User: A cysteine closes a run of four valines in the binding site on my target, molybdopterin molybdenumtransferase from Actinomycetes.

Target sequence: MPPVAVAEAGASPGCGEVVVVCGASSRGPADHLRAVLADLGAETLVDGVAVRPGHPQLLARLPGGPLVAGLPGNPYAALGAALTLLVPVLDRLTGTERGRESAALAGPVRAHQHDTRLVAVRRTGGGAVPVGHDRPGSLWGAALADALAVVPPGWDGERVELLDLPGGLDRPFARG

Starting minibinder, 64 residues: SFEEAVREVIEEVQRDPEAPSDDPPGLLVVKIRARSGGILPVYVVIPEGDEEMRRFFSRIVRSF

The predicted pose of the binder on its target:
Amino acid sequence: MPPVAVAEAGASPGCGEVVVVCGASSRGPADHLRAVLADLGAETLVDGVAVRPGHPQLLARLPGGPLVAGLPGNPYAALGAALTLLVPVLDRLTGTERGRESAALAGPVRAHQHDTRLVAVRRTGGGAVPVGHDRPGSLWGAALADALAVVPPGWDGERVELLDLPGGLDRPFARG
Amino acid sequence: SFEEAVREVIEEVQRDPEAPSDDPPGLLVVKIRARSGGILPVYVVIPEGDEEMRRFFSRIVRSF
Repeated sequence: MPPVAVAEAGASPGCGEVVVVCGASSRGPADHLRAVLADLGAETLVDGVAVRPGHPQLLARLPGGPLVAGLPGNPYAALGAALTLLVPVLDRLTGTERGRESAALAGPVRAHQHDTRLVAVRRTGGGAVPVGHDRPGSLWGAALADALAVVPPGWDGERVELLDLPGGLDRPFARG
Repeated sequence: SFEEAVREVIEEVQRDPEAPSDDPPGLLVVKIRARSGGILPVYVVIPEGDEEMRRFFSRIVRSF
């Protein structure tokens, strides 16, 4: 199931406000957001998505209607969660329609057995090519990427959906 | 603490949708115009000092 469809099922027109909490969906006993939401009587709509990076993402609805999205603290993981959960939720609530984009993916990319991979790419005239490291953390090659390629398990090796990176990702130390 | 800030923002939004209007360290308030003409308030709670994450979310929400 694509993560976008799950997020859209949880967001409905007429919901009030959205709260986004960054860096609070880390796994383990330090996950304070889930405890806060439980205390406030929230209904969990999404708890983790089979996507790399960005697996520990959370969407909940508070009594009264506001939505709360929990995103990972790792920047690359937060990007994955934002593009697969937060942006679709906001699109639904604001009525924003985004074009769908696909491209032929050139270069060596290995699908994960179980999770969808989000791979940093740069668009080319003939499709898209992977750029940078795929390691989690702040060292990936965001300065060269203009989209993330969605590589599902069992990918046929030809075309991928692209998720646009708004204005690219700037790091504090990557000024150009 | 960050947990206390998170709880305070969530409780305030639940009580009064207009309440979080300041932009203290760790909070980014963005209002997005819906196609229906209404305004959707988005409150982004970011750990203090995470300027990379703050810039990232500013770009995301401005894409609307």

How do they fit together?

Advisor: The binder's second strand pairs with the target strand ending at Cys22, and its two helices cover the largely nonpolar surfaces on either side. All structures and binding effects discussed here are computed, not measured in a laboratory.

User: What does Val9Tyr do in the binder's first helix?

Advisor: Val9 only grazes target Val19. The mutation is predicted to be deleterious. Tyrosine rests against Val19, but binder Val13 loses its contact there, so the larger ring may simply displace a neighbor.

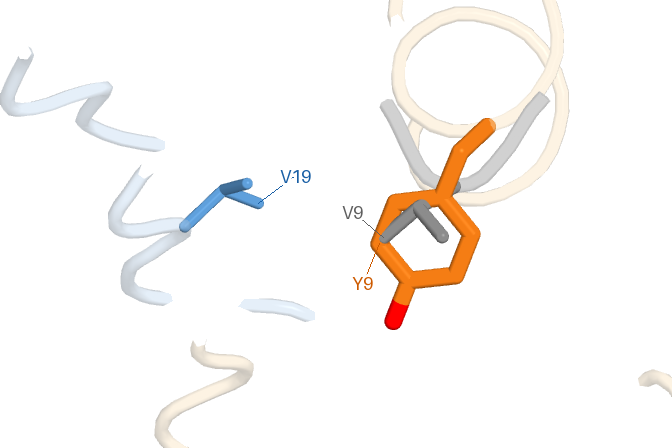
Val9Tyr beside target Val19, with the old side chain gray, the new one orange and the target's residues blue. Throughout, dashed lines are the polar contacts of just the one model drawn; the text counts only contacts that most of the models share.

User: What about Ile46Tyr+Pro47Val?

Advisor: Both residues lie in the loop after the second strand, touching target Cys22. This design ranks far lower than the start. No reliable bound arrangement emerges, so contacts cannot explain the result. Added bulk or the loss of proline's rigidity might disturb the loop.

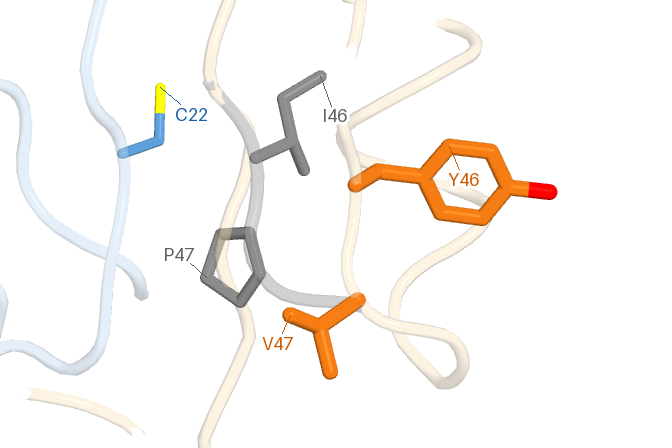
Ile46Tyr+Pro47Val near target Cys22.

User: And Phe56Leu, in the second helix?

Advisor: Phe56 lies against target Ala78, Leu79, Ala82 and Leu169. Leucine is predicted to improve binding and is carried forward. It retains Ala78 and Leu79, while binder Arg59 gains contact with target Pro166. A smaller nonpolar side chain may let the helix settle more comfortably.

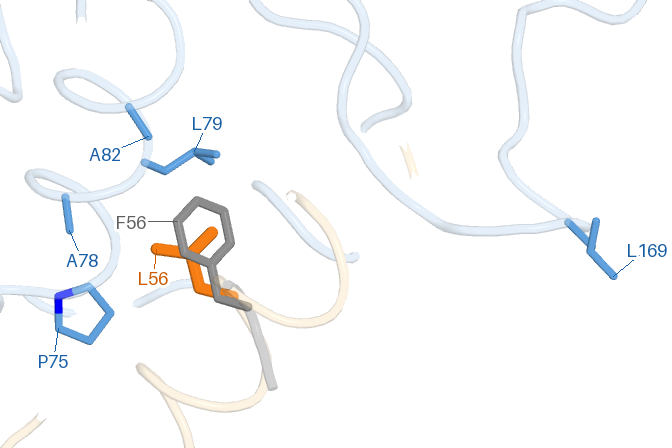
Phe56Leu among target Pro75, Ala78, Leu79, Ala82 and Leu169.

User: How does Tyr43Ile+Phe64Leu fare on that background?

Advisor: Tyr43, on the pairing strand, covers target Glu17 and Val19, while the terminal Phe64 meets target Val87, Leu90, Asp91, Thr96 and Arg98. The pair scores below the best design so far. Ile43 keeps only the backbone hydrogen bonds, and Leu64 reaches only Val87 and Leu90. Losing either ring's broad surface could be responsible.

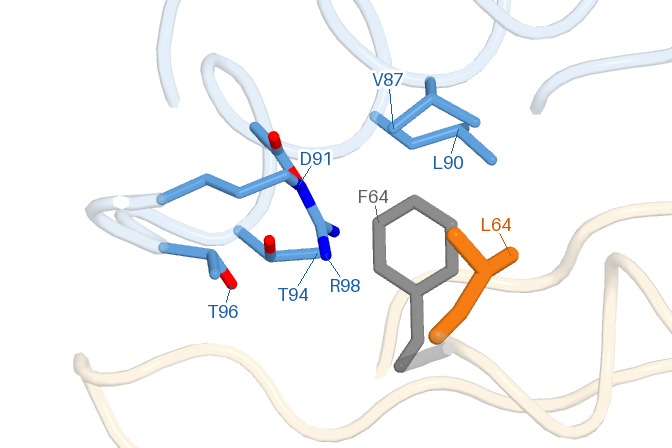
Phe64Leu with target Val87, Leu90, Asp91, Thr96 and Arg98.

User: What happens with Gln14Arg+Pro41Lys?

Advisor: Gln14, in the first helix, brushes target Leu40, Leu62 and Pro63. Pro41, on the pairing strand, touches target Glu17 and bonds to the backbone of Val18. Together the mutations are predicted to be beneficial, and both are kept. Arg14 leans on target Pro66, and Lys41 adds a backbone hydrogen bond to target Gly16. Replacing proline frees a backbone NH, which plausibly extends the pairing, though neither mutation is tested alone.

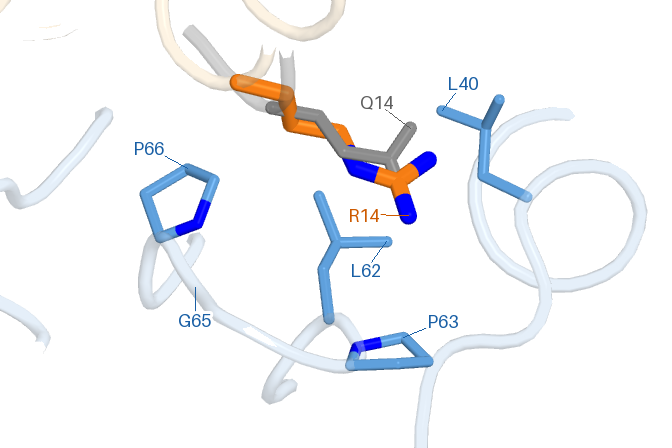
Gln14Arg near target Leu40, Leu62, Pro63 and Pro66.

User: What about Leu40Asp on the binder's pairing strand?

Advisor: This leucine nestles against target Gly16, Glu17, Leu93 and Thr94. Aspartate is predicted to destabilize the complex severely. It makes a backbone bond to Gly16 but puts negative charge beside Glu17, and binder Ile32, Ala34 and Arg35 all lose their hold on Thr94. Repulsion and lost nonpolar packing are the likely costs.

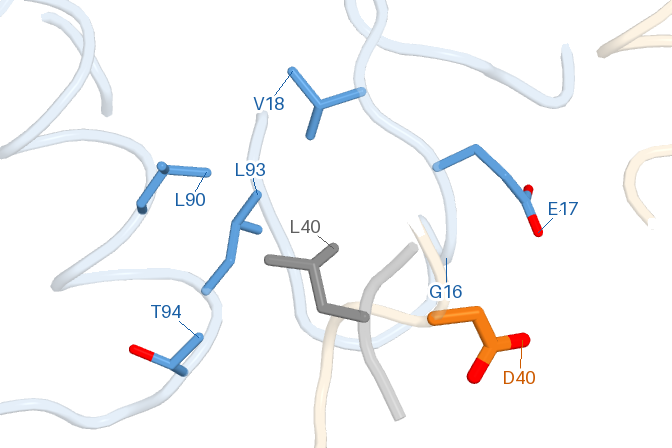
Binder Leu40Asp with target Gly16, Glu17, Leu93 and Thr94.

User: And Arg7Tyr+Met53Phe, one in each helix?

Advisor: Arg7 touches target Val36 and forms a salt bridge with Asp39. Met53 sits among target Cys22, Gly73, Pro75 and Ala78. The design ranks lower than the best so far. Tyr7 keeps Val36 without the salt bridge. Phe53 keeps methionine's partners, but binder Phe57 loses target Ala78 and Ala82. The missing charge, crowding between the rings, or both may matter.

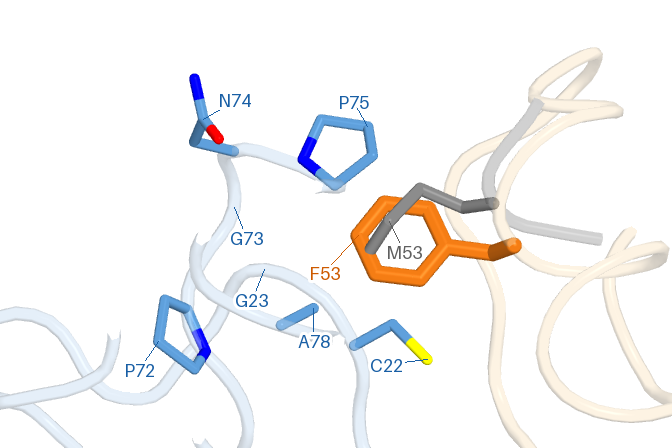
Met53Phe among target Cys22, Gly73, Pro75 and Ala78.

User: What does Lys41Arg do?

Advisor: Lys41 engages target Gly16 and Val18 through its backbone. Arginine scores above it and joins the best design so far. The same backbone bonds remain. Elsewhere, binder Arg59 regains target Pro166 and binder Val13 loses target Val19, so the contacts offer no clear explanation.

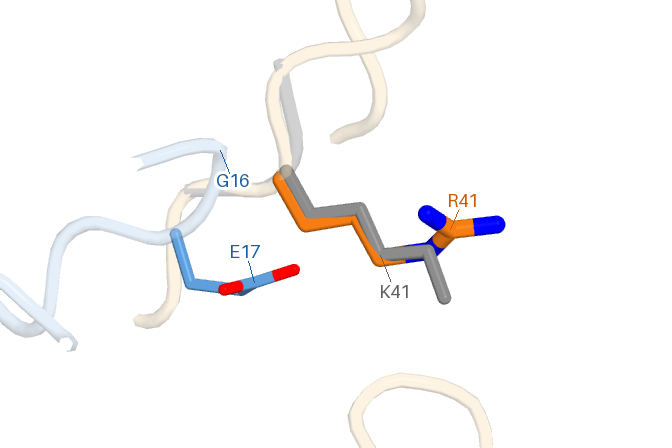
Lys41Arg beside target Gly16 and Glu17.

User: How about Phe64Tyr?

Advisor: Phe64 now contacts target Val87, Leu90, Asp91 and Arg98. The mutation is predicted to be neutral, so phenylalanine stays. Tyrosine still lies against Leu90 and Asp91 and adds hydrogen bonds to Asp91, Arg98 and the backbone of Val87. Those bonds may only repay the cost of taking its hydroxyl out of water.

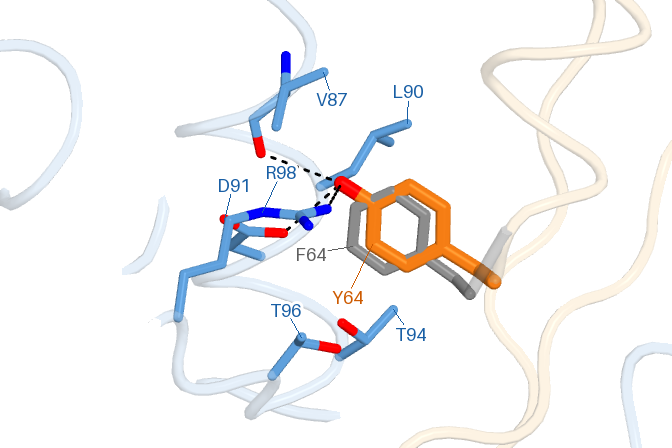
Phe64Tyr with target Val87, Leu90, Asp91, Thr96 and Arg98.

User: What comes of Tyr43Arg?

Advisor: Tyr43 lies across target Glu17 and Val19, with backbone bonds to Val18 and Val20. Arginine is predicted to impair binding greatly. It preserves those bonds and forms a salt bridge with Glu17, but no longer covers Val19. An exposed charge pair is apparently a poor substitute for the ring's packing.

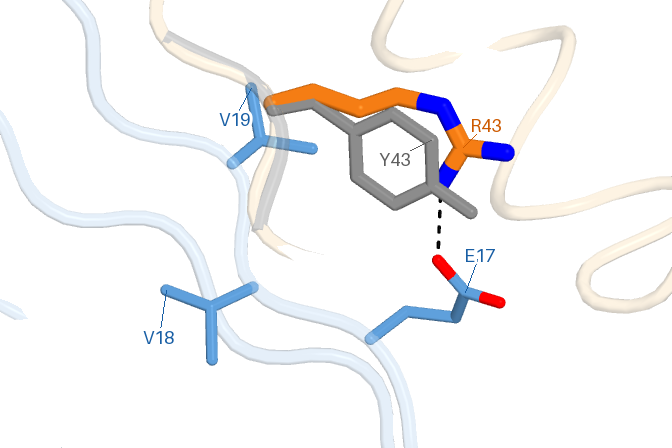
Tyr43Arg beside target Glu17, Val18 and Val19.

User: And binder Leu40Met?

Advisor: In the best design so far, the leucine touches target Gly16, Leu93 and Thr94. Methionine ranks about level with it and is not adopted. It keeps those partners and adds Glu17. Set beside the aspartate result, this suggests that nonpolar character matters more here than exact shape.

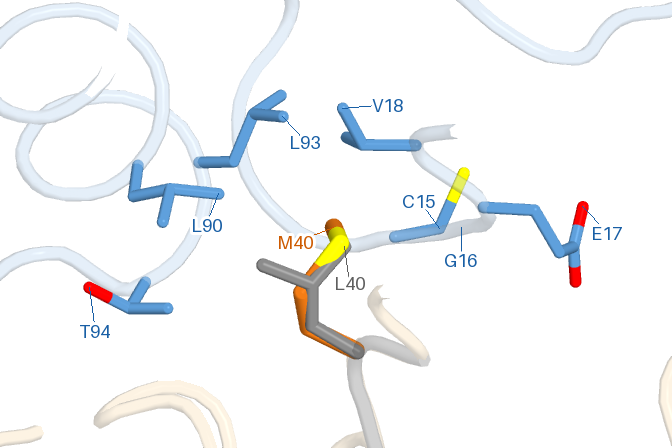
Binder Leu40Met with target Gly16, Glu17, Leu93 and Thr94.

User: What is the effect of Ile10Trp+Phe64Met?

Advisor: Ile10, in the first helix, touches target Val68, and Phe64 meets target Val87, Leu90, Asp91 and Arg98. This combination scores far below the best design so far. Trp10 contacts target Leu40, Leu62 and Pro66 instead, and Met64 loses Arg98. Binder Glu3, Arg7 and Val13 also shed contacts, hinting that tryptophan shifts the helix, although the lost terminal ring may contribute.

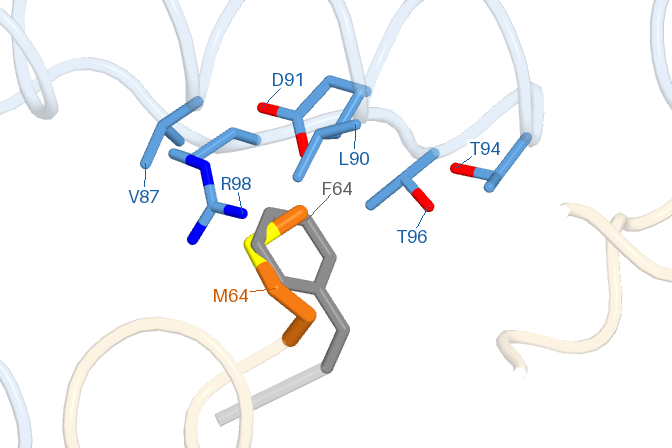
Phe64Met near target Val87, Leu90, Asp91 and Arg98.

User: What about Val44Arg?

Advisor: Val44, on the pairing strand, rests on target Val20. The mutation is predicted to be strongly deleterious. Arginine scarcely reaches Val20, and binder Arg35 ends up near the similarly charged target Arg92. A long, charged side chain probably fits badly in this nonpolar spot.

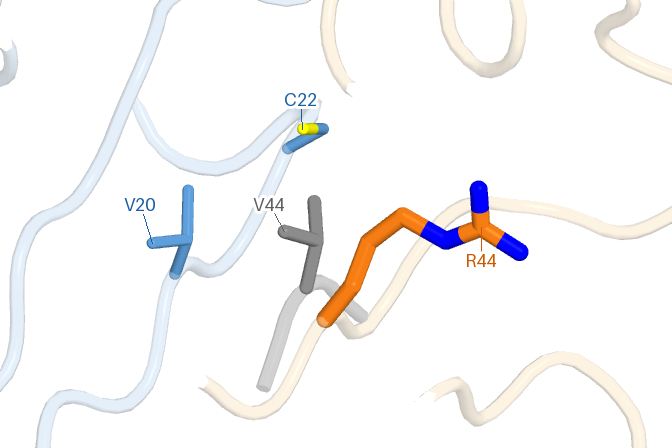
Val44Arg near target Val20 and Cys22.

User: How does Arg35Ile+Tyr43Ser compare?

Advisor: Arg35, in the loop between the strands, bonds to the backbone of target Thr94 and touches Gly95, while Tyr43 covers target Glu17 and Val19. The design ranks much lower. Ile35 has no lasting target contact, binder Ile32 and Ala34 leave Thr94, and Ser43 keeps just its backbone bonds. Losses at either site could account for the drop.

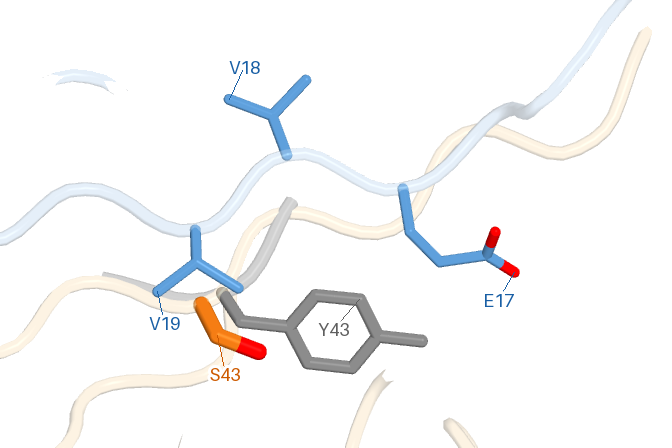
Tyr43Ser beside target Glu17, Val18 and Val19.

User: And Tyr43Pro+Arg55Thr?

Advisor: Besides its ring contacts, Tyr43 pairs with target Val18 and Val20. Arg55, in the second helix, has no consistent partner on the target. These mutations are predicted to destabilize the complex. Pro43 still touches target Val19 but loses the Val18 bond, as expected without a backbone NH, and binder Arg41 loses its bond to target Gly16. Thr55 reaches target Trp140. Frayed strand pairing is a plausible cause, though the two effects are not separated.

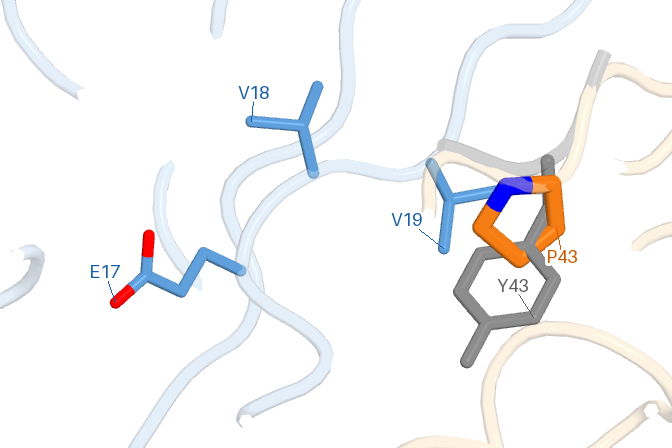
Tyr43Pro beside target Glu17, Val18 and Val19.

User: What does Glu3Leu do?

Advisor: Glu3, early in the first helix, touches and hydrogen-bonds to target His32. Leucine scores about the same, so glutamate remains. Leu3 lies against target His32 and Leu33, perhaps trading the hydrogen bond for nonpolar contact of similar worth.

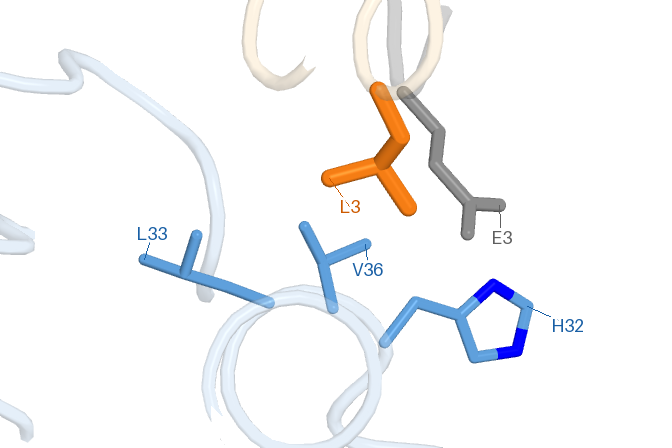
Glu3Leu near target His32, Leu33 and Val36.

User: Which design is best overall?

Advisor: The one carrying Gln14Arg+Pro41Arg+Phe56Leu, which ranks far higher than the start and has a confidently predicted interface.

Its sequence: SFEEAVREVIEEVRRDPEAPSDDPPGLLVVKIRARSGGILRVYVVIPEGDEEMRRLFSRIVRSF

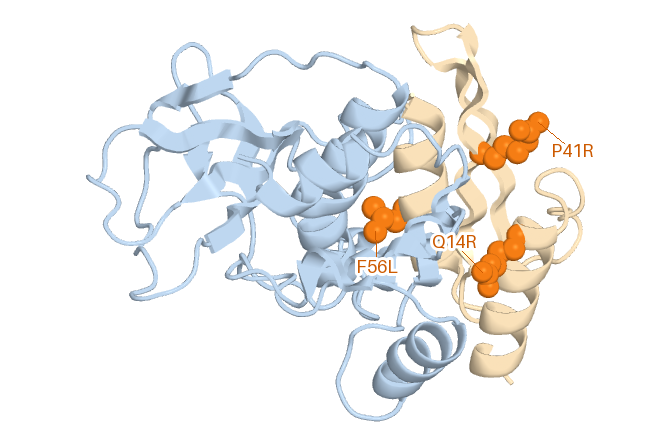
The whole final complex, with the target pale blue, the binder pale orange and side chains that differ from the start as orange spheres.

User: So what does this target want from a binder?

Advisor: The predictions favor an unbroken strand pairing along target Gly16 to Cys22. On that binder strand, they prefer leucine or methionine at 40, arginine at 41, tyrosine at 43 over target Glu17 and Val19, and a compact nonpolar valine at 44.

In the second helix, leucine is favored over phenylalanine at 56, beside binder Met53 and Phe57 on the nonpolar patch around target Ala78. Phenylalanine and tyrosine serve equally at 64, as do glutamate and leucine at 3. The best design also has Arg14 and retains Arg7, Ile10, Arg35, Ile46 and Pro47, though the evidence for these comes only from paired mutations.

The predictions argue against aspartate at 40, arginine at 43 or 44, and probably proline within the pairing strand or extra bulk at 10. A new hydrogen bond or salt bridge does not by itself improve predicted binding, especially when it costs nonpolar packing.